Scientist: An arginine sharing a helix with two phenylalanines stands out at this site on the DUF2218 domain-containing protein from Roseobacteraceae.

The target sequence is: MQLHSTFSTQRGGRYLSALCHHFGRKVEAWCDADTGWVTFPFGRCDLKQDVSGLRLVISATSQADLDRVVQVVTSHLERFAFLEHPELEWNHPAETSPSAMSEPTPHH

The starting nanobody is: QVKLQESGGGLVQPGGSLRLSCASSVPISSFFEIGWYRQAPGKQRELVAGIVDNEIIIYADSVKGRFTISRDDAKNTVFLQMNSLTTEDTAVYYCNALESDYETEENYWGQGTQVTVSS

Predicted starting complex, target first:
């Protein structure tokens, strides 16, 4: 089961590093400049950043665990990014596949 | 076992300055967030200033440009420099520290220090 979110920011690398290093004090985590991951006992968060922002993909085996990863990741990212006032939306892959993070669709 | 001790409060005239200190029994770097809240009589406790993840500094709009939060890691101490004080800054000022990770969340509070701004 997966959810994903995109946070538009010029500080994606900073938040990616902050999340991975913070949680990595107690759980297995890793990152480089552009990608990272955190493995919780109840699920996983994968991160990727570029000049347009930070993409997050969370996964778990149950809805309860998925909600728990959402809560933990969202609450910490919102504090790291406090000055940018983030408003994260978490979407199912089936509604957003295979779109790029900011692919324009000229509809009315 | 985490203990926070505030000091530096007192009586000051409008336009004056005070510096508050918060001494921690453990390293400041161990907290996810540490900072200052205040509570005026009859009002709810509100954030004044904080340090998140040892790096990100936040201020309430009402104190921006007048207050400065800083830290001395060697002394396990966080400071609040308060300049250009007004009577509206009169409150009990509390040190707060938050430990937060994937499974636990613990708040620690000092006992508070009174700041009174009056002619």
């Amino acid at each position: 089961m997966q959810l994903h979110s995109t946070f538009s920011t010029q500080r994606g690398g900073r938040y990616l590093s902050a999340l991975c290093h913070h949680f990595g004090r107690k759980v297995e985590a890793w990152c480089d400049a552009d990608t990272g991951w955190v493995t919780f006992p109840f699920g996983r968060c994968d991160l990727k950043q570029d000049v347009s922002g930070l993409r997050l993909v969370i996964s778990a085996t149950s809805q309860a665990d998925l909600d728990r990863v959402v809560q933990v990741v969202t609450s910490h990212l919102e504090r790291f990014a406090f000055l940018e006032h983030p408003e994260l939306e978490w979407n199912h892959p089936a509604e957003t596949s295979p779109s790029a993070m900011s692919e324009p669709t000229p509809h009315h | 076992q985490v203990k926070l001790q505030e000091s530096g409060g007192g009586l000051v005239q409008p336009g004056g300055s005070l510096r508050l200190s918060c001494a921690s029994s453990v390293p400041i770097s161990s907290f996810f967030e540490i900072g200052w809240y205040r509570q005026a009589p009859g009002k709810q406790r509100e954030l004044v200033a904080g340090i998140v993840d040892n790096e990100i500094i936040i201020y309430a709009d009402s104190v921006k440009g007048r207050f400065t939060i800083s830290r001395d890691d060697a002394k396990n101490t966080v400071f609040l420099q308060m300049n250009s004080l007004t009577t509206e800054d009169t409150a009990v000022y509390y040190c707060n520290a938050l430990e937060s990770d994937y499974e636990t969340e613990e708040n620690y509070w000092g006992q508070g220090t009174q700041v009174t701004v009056s002619s």

Colleague: Every structure and binding outcome here is a computational prediction, and none comes from an assay. Numbering runs sequentially along each chain, not by an antibody scheme. Each design is compared with the parent sequence, meaning the best so far.

Scientist: In the binder's CDR1, Phe32 rests against target His22, His76, Arg79 and Phe80. What does F32I do?

Colleague: Predicted binding is reduced, so Phe32 stays. Isoleucine keeps Arg79 and Phe80 but loses both histidines, and other binder contacts with Arg79 rearrange. The broad ring probably spans a surface that isoleucine cannot.

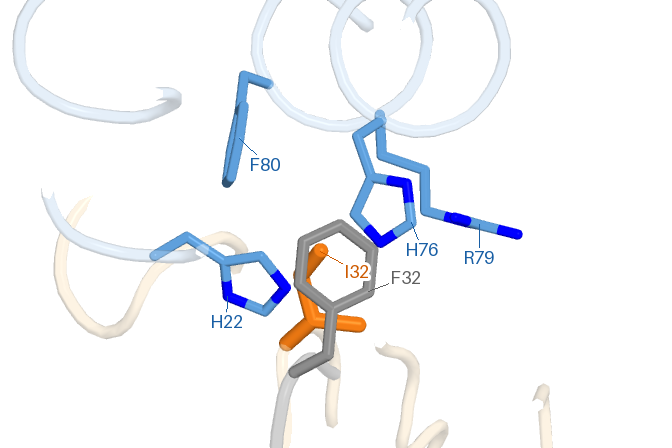
F32I, with the old side chain gray, the new one orange, and target His22, His76, Arg79 and Phe80 blue. The close-ups each come from a single predicted structure, whose polar contacts are dashed; a bond that most other predictions lack is treated as absent in the text.

Scientist: Thr104 in CDR3 has no lasting contact with the target. How does T104Y fare?

Colleague: Predicted binding is essentially unchanged, and the mutation is not kept. Tyrosine finds no partner either, although binder Glu55 loses its salt bridge to target Arg14.

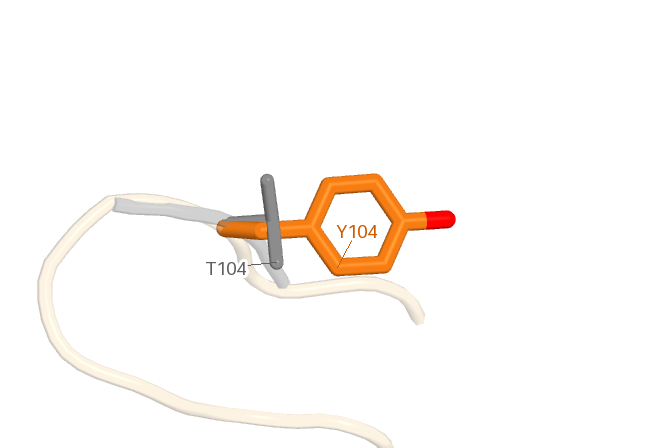
T104Y, with no target residue near enough to draw.

Scientist: Tyr102 in CDR3 lies against target Phe23, Lys26, Val27, Phe40, Pro41 and Phe42. What about Y102L?

Colleague: That design is a far poorer predicted binder, with no reliable placement on the target. Leucine is hydrophobic but smaller, which suggests that this aromatic pocket needs tyrosine's size and flat shape.

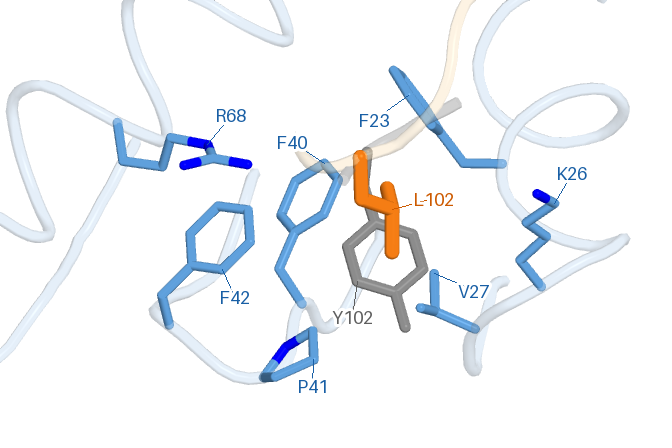
Y102L among target Phe23, Lys26, Val27, Phe40, Pro41 and Phe42.

Scientist: Glu33 in CDR1 forms a salt bridge with target Arg79. What happens with E33M?

Colleague: Predicted binding is improved, and E33M enters the parent sequence. Methionine only grazes Arg79, while binder Asp53 gains a hydrogen bond to target His22. Perhaps the salt bridge does not repay the cost of stripping water from glutamate.

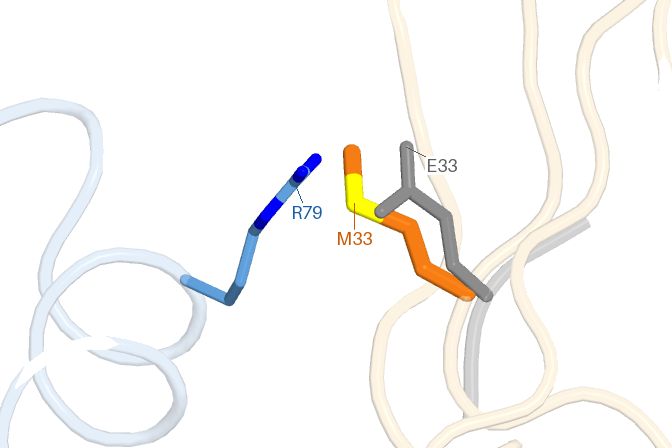
E33M beside target Arg79.

Scientist: Val52 in CDR2 touches target Arg79 and Phe80, and binder Tyr102 occupies its pocket. What if V52I and Y102N come together?

Colleague: Predicted binding falls sharply, and neither is kept. The nanobody has no dependable position. A small, polar asparagine plausibly leaves the pocket unfilled, but the two mutations cannot be separated here.

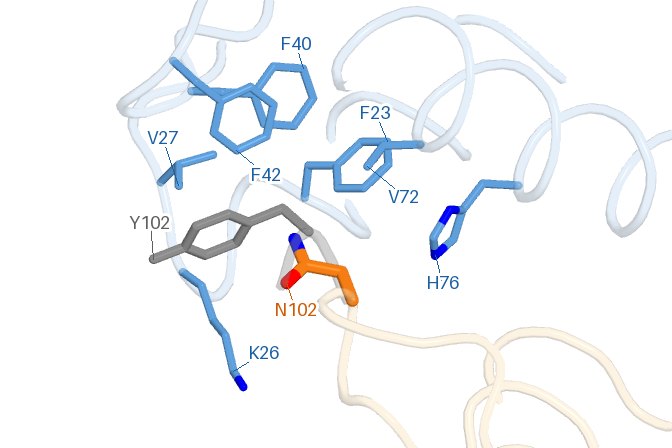
Y102N laid onto the earlier design's pose, near target Phe23, Lys26, Val27, Phe40 and Phe42.

Scientist: And Y102M alone, replacing the ring that meets target Lys26, Val27, Phe40, Pro41 and Phe42?

Colleague: It is a much poorer predicted binder, and how it would dock is uncertain. Methionine is long and nonpolar, but a flexible chain apparently cannot stand in for a rigid ring.

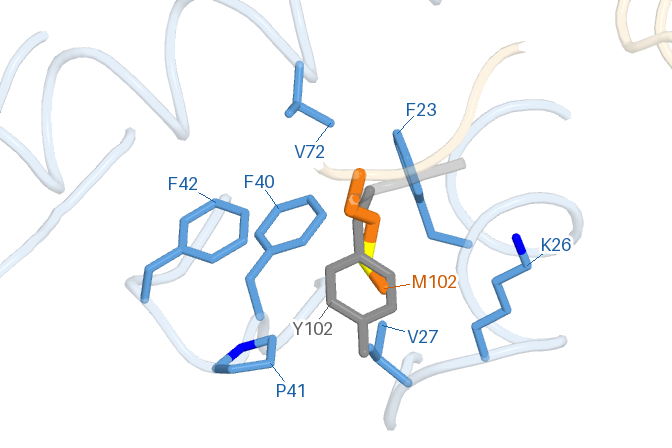
Y102M with target Lys26, Val27, Phe40, Pro41 and Phe42.

Scientist: Leu98 in CDR3 leans on target Arg79. How does L98D do alongside Y102T at the pocket?

Colleague: Predicted binding is greatly reduced, so both are dropped. No convincing complex emerges. Aspartate could in principle pair with arginine, while threonine is probably too short for the pocket, but neither effect is isolated.

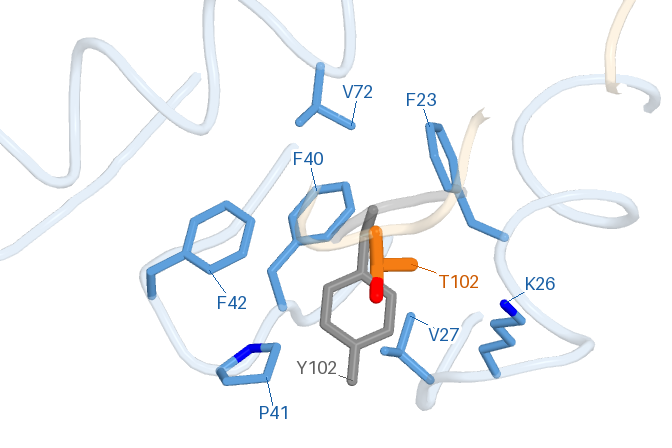
Y102T with target Phe23, Lys26, Val27, Phe40 and Phe42.

Scientist: Ile58 in CDR2 contacts target Phe82 and Leu83. What comes of I58V?

Colleague: Predicted binding is about the same, and Ile58 remains. The shorter valine keeps Leu83 but loses Phe82, so that contact seems to contribute little.

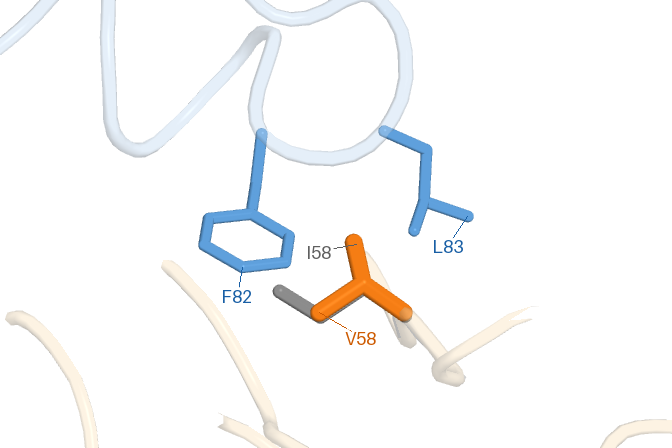
I58V beside target Phe82 and Leu83.

Scientist: Its neighbor Tyr59 just brushes target Leu83. What does Y59M change?

Colleague: The design is neither a better nor a poorer predicted binder, so Tyr59 stays. Methionine brushes Leu83 just as lightly, as might be expected at the rim of an interface.

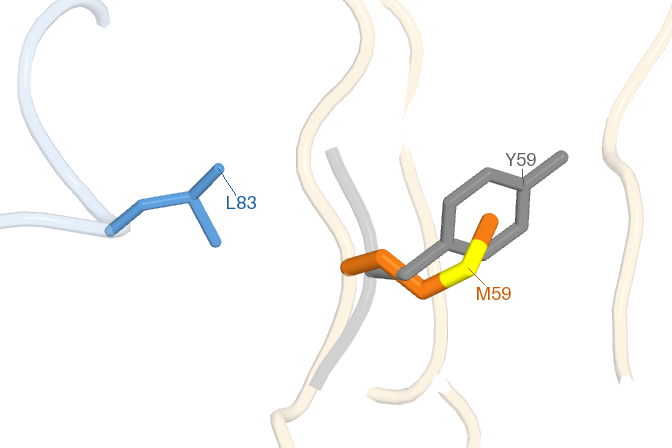
Y59M beside target Leu83.

Scientist: What about Y102S, where the binder's tyrosine sits between target Lys26, Val27 and the stretch from Phe40 to Phe42?

Colleague: Predicted binding drops steeply, and the parent sequence stands. The design cannot be placed with confidence. Serine offers a hydroxyl, but that appears to be no substitute for the ring's bulk.

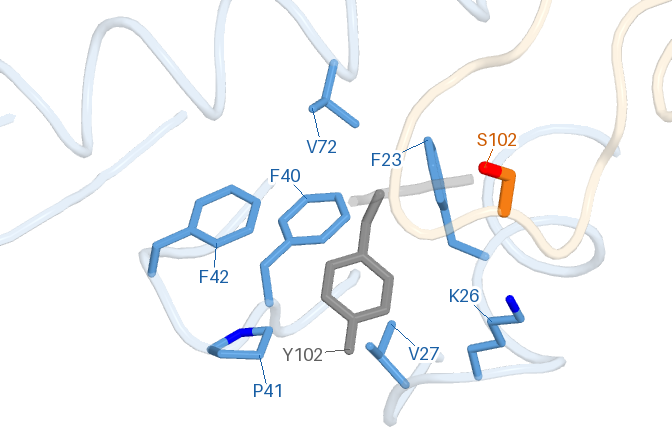
Y102S laid onto the earlier design's pose, near target Lys26, Val27, Phe40, Pro41 and Phe42.

Scientist: Glu55 in CDR2 now has no steady partner, and Glu103 in CDR3 skims target Arg68. How do E55D and E103D fare together?

Colleague: They make a better predicted binder, and both join the parent sequence. Asp55 lightly touches target Arg14, and Asp103 takes over the salt bridge to target Lys26 from binder Asp101. Binder Asp53 loses its links to target His22 and Arg25. Shorter acids may position their charges better, though neither mutation can take the credit alone.

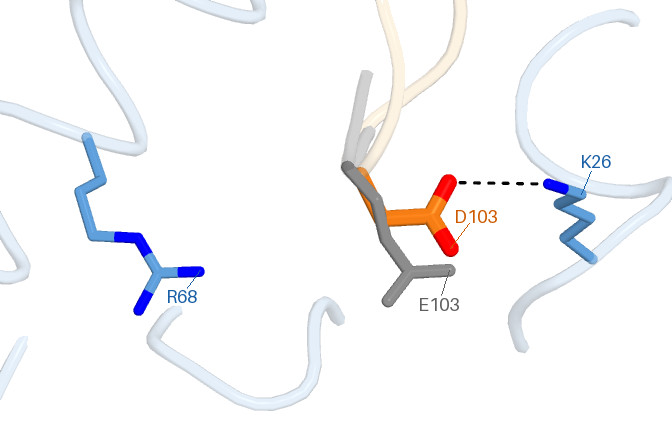
E103D with target Lys26 and Arg68.

Scientist: Binder Thr104 now grazes target Lys26. What does T104D do?

Colleague: Predicted binding is reduced, so threonine stays. Aspartate makes no stable contact, although binder Ile56 gains contact with target Arg14 and binder Glu105 pairs with target Arg79. These contacts don't explain the loss. Extra charge may disturb an already acidic loop, which would fit the tolerance of neutral tyrosine here.

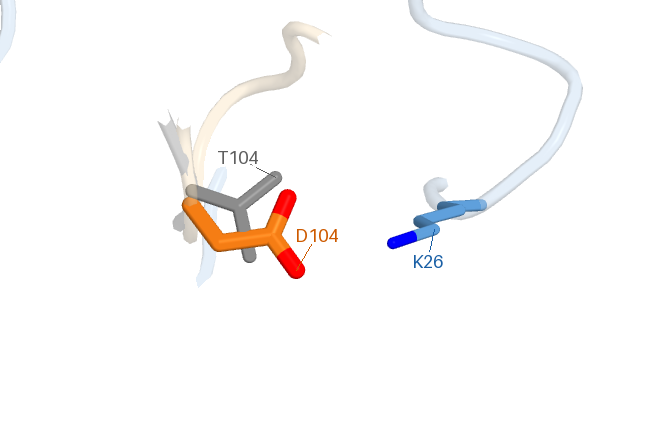
T104D near target Lys26.

Scientist: Ser100 in CDR3 hydrogen-bonds to target His76 and has a backbone hydrogen bond to target His22. What about S100D?

Colleague: The result is a far poorer predicted binder, and Ser100 is retained. The backbone bond survives, but aspartate presses against His76 without a hydrogen bond. Binder Asp53 and Asp101 regain salt bridges to target Arg25 and Lys26, to no avail. A larger, charged group probably fits badly beside the histidines.

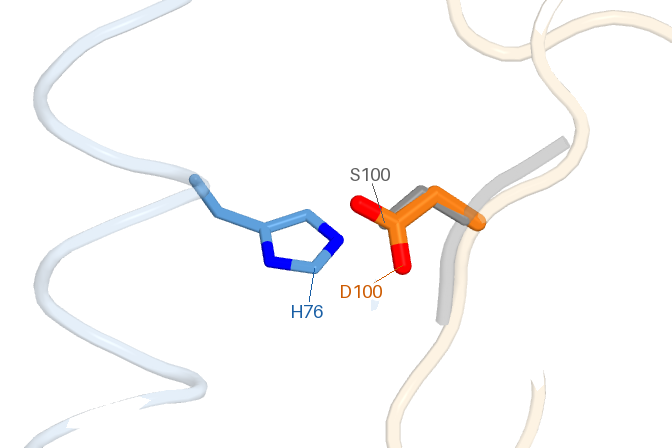
S100D beside target His76.

Scientist: Ile56 in CDR2 rests on target Phe80. What happens with I56F?

Colleague: Predicted binding is improved, and this becomes the parent sequence. Phenylalanine keeps Phe80 and also reaches target Arg14, Tyr15 and Ala18. The ring likely helps by bridging two helical stretches and burying more surface.

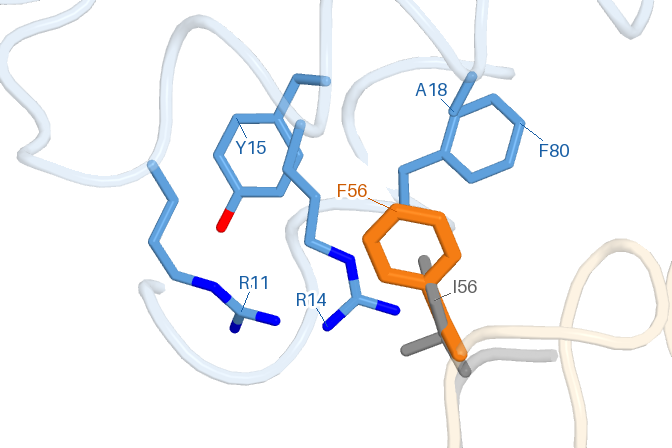
I56F among target Arg14, Tyr15, Ala18 and Phe80.

Scientist: With binder Phe56 on that patch and Ser100 bonded to the target histidines, what do F56I and S100A do?

Colleague: They reduce predicted binding and are not kept. Isoleucine retreats to Phe80, and alanine holds only the backbone bond to His22, while binder Leu98 gains contact with target Arg79. Losing the ring could account for the decline, so alanine's own cost is unclear.

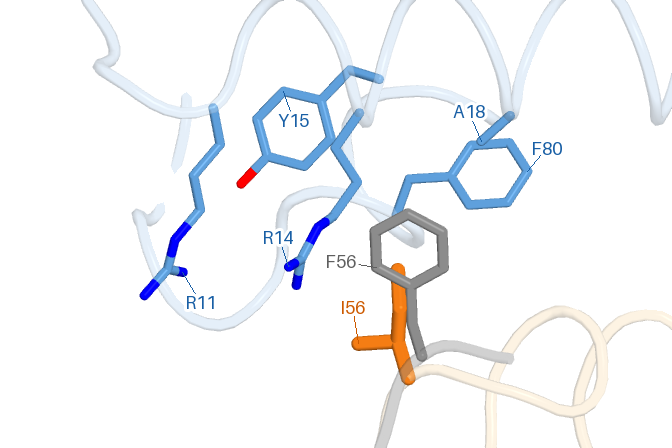
F56I with target Arg14, Tyr15, Ala18 and Phe80.

Scientist: And F56I at that same patch with I58V, where the binder meets target Phe82 and Leu83?

Colleague: This design is a poorer predicted binder, and the parent sequence holds. Valine keeps both contacts, but Ile56 reaches only Phe80, and binder Asp55 loses a salt bridge to target Arg14. Since I58V alone makes little difference, the missing ring is the likelier cause.

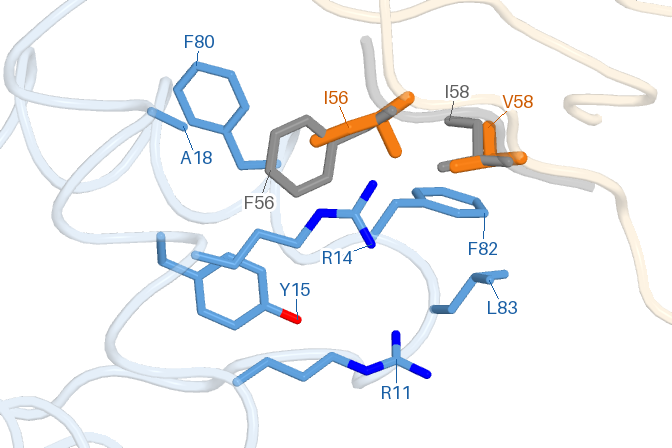
F56I and I58V with target Arg14, Tyr15, Ala18, Phe80, Phe82 and Leu83.

Scientist: Binder Tyr59 skims target Phe82 and Leu83, while Tyr102 fills the pocket around target Phe23, Phe40 and Phe42. How do Y59V and Y102D fare?

Colleague: Predicted binding is severely reduced, and neither carries forward. No trustworthy arrangement of the complex emerges. A short, charged side chain in that largely nonpolar pocket is the probable cause, though Y59V may contribute.

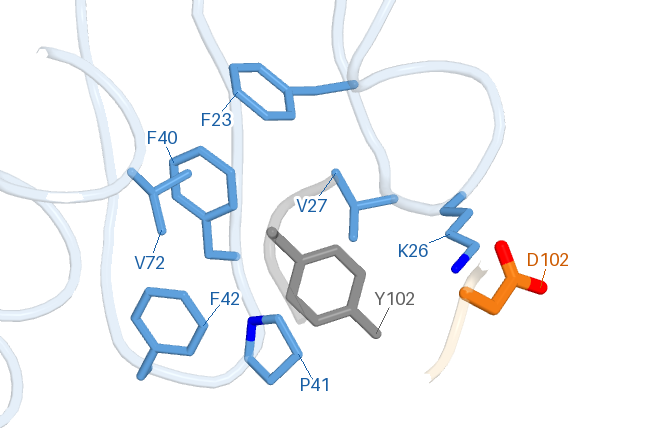
Y102D laid onto the earlier design's pose, near target Phe23, Lys26, Val27, Phe40 and Phe42.

Scientist: Which design is best overall?

Colleague: The one carrying E33M, E55D, I56F and E103D. It is a far better predicted binder than the start, with a confidently modelled interface.

Its sequence is: QVKLQESGGGLVQPGGSLRLSCASSVPISSFFMIGWYRQAPGKQRELVAGIVDNDFIIYADSVKGRFTISRDDAKNTVFLQMNSLTTEDTAVYYCNALESDYDTEENYWGQGTQVTVSS

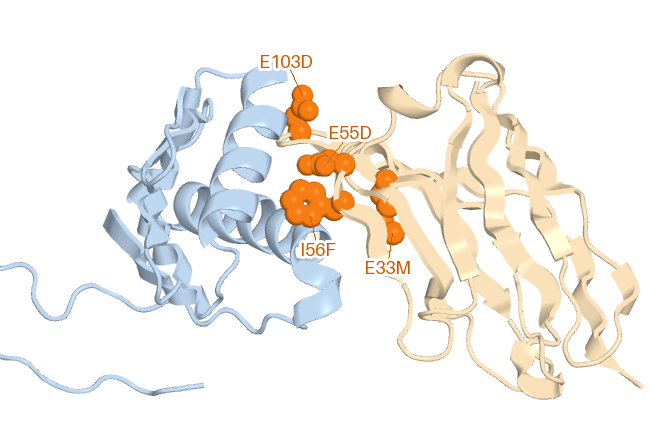
The whole final complex, with the target pale blue, the binder pale orange and side chains that differ from the start as orange spheres.

Scientist: So what does this target want from a binder?

Colleague: The predictions favor aromatic rings at three binder positions: Tyr102 in the pocket lined by target Phe23, Phe40 and Phe42, Phe32 against target His22 and His76, and Phe56 between target Tyr15 and Phe80. They also favor a small, neutral serine at 100, and methionine over glutamate at 33, facing target Arg79. Aspartates at 55 and 103, favored as a pair, form salt bridges with target Arg14 and Lys26 in the final complex. Positions 58 and 59 tolerate the modest nonpolar swaps tried.

For predicted binding, avoid aspartate at 100 or 104, isoleucine at 32 or 56, and above all a nonaromatic residue at 102. Whether another aromatic would serve there is untested.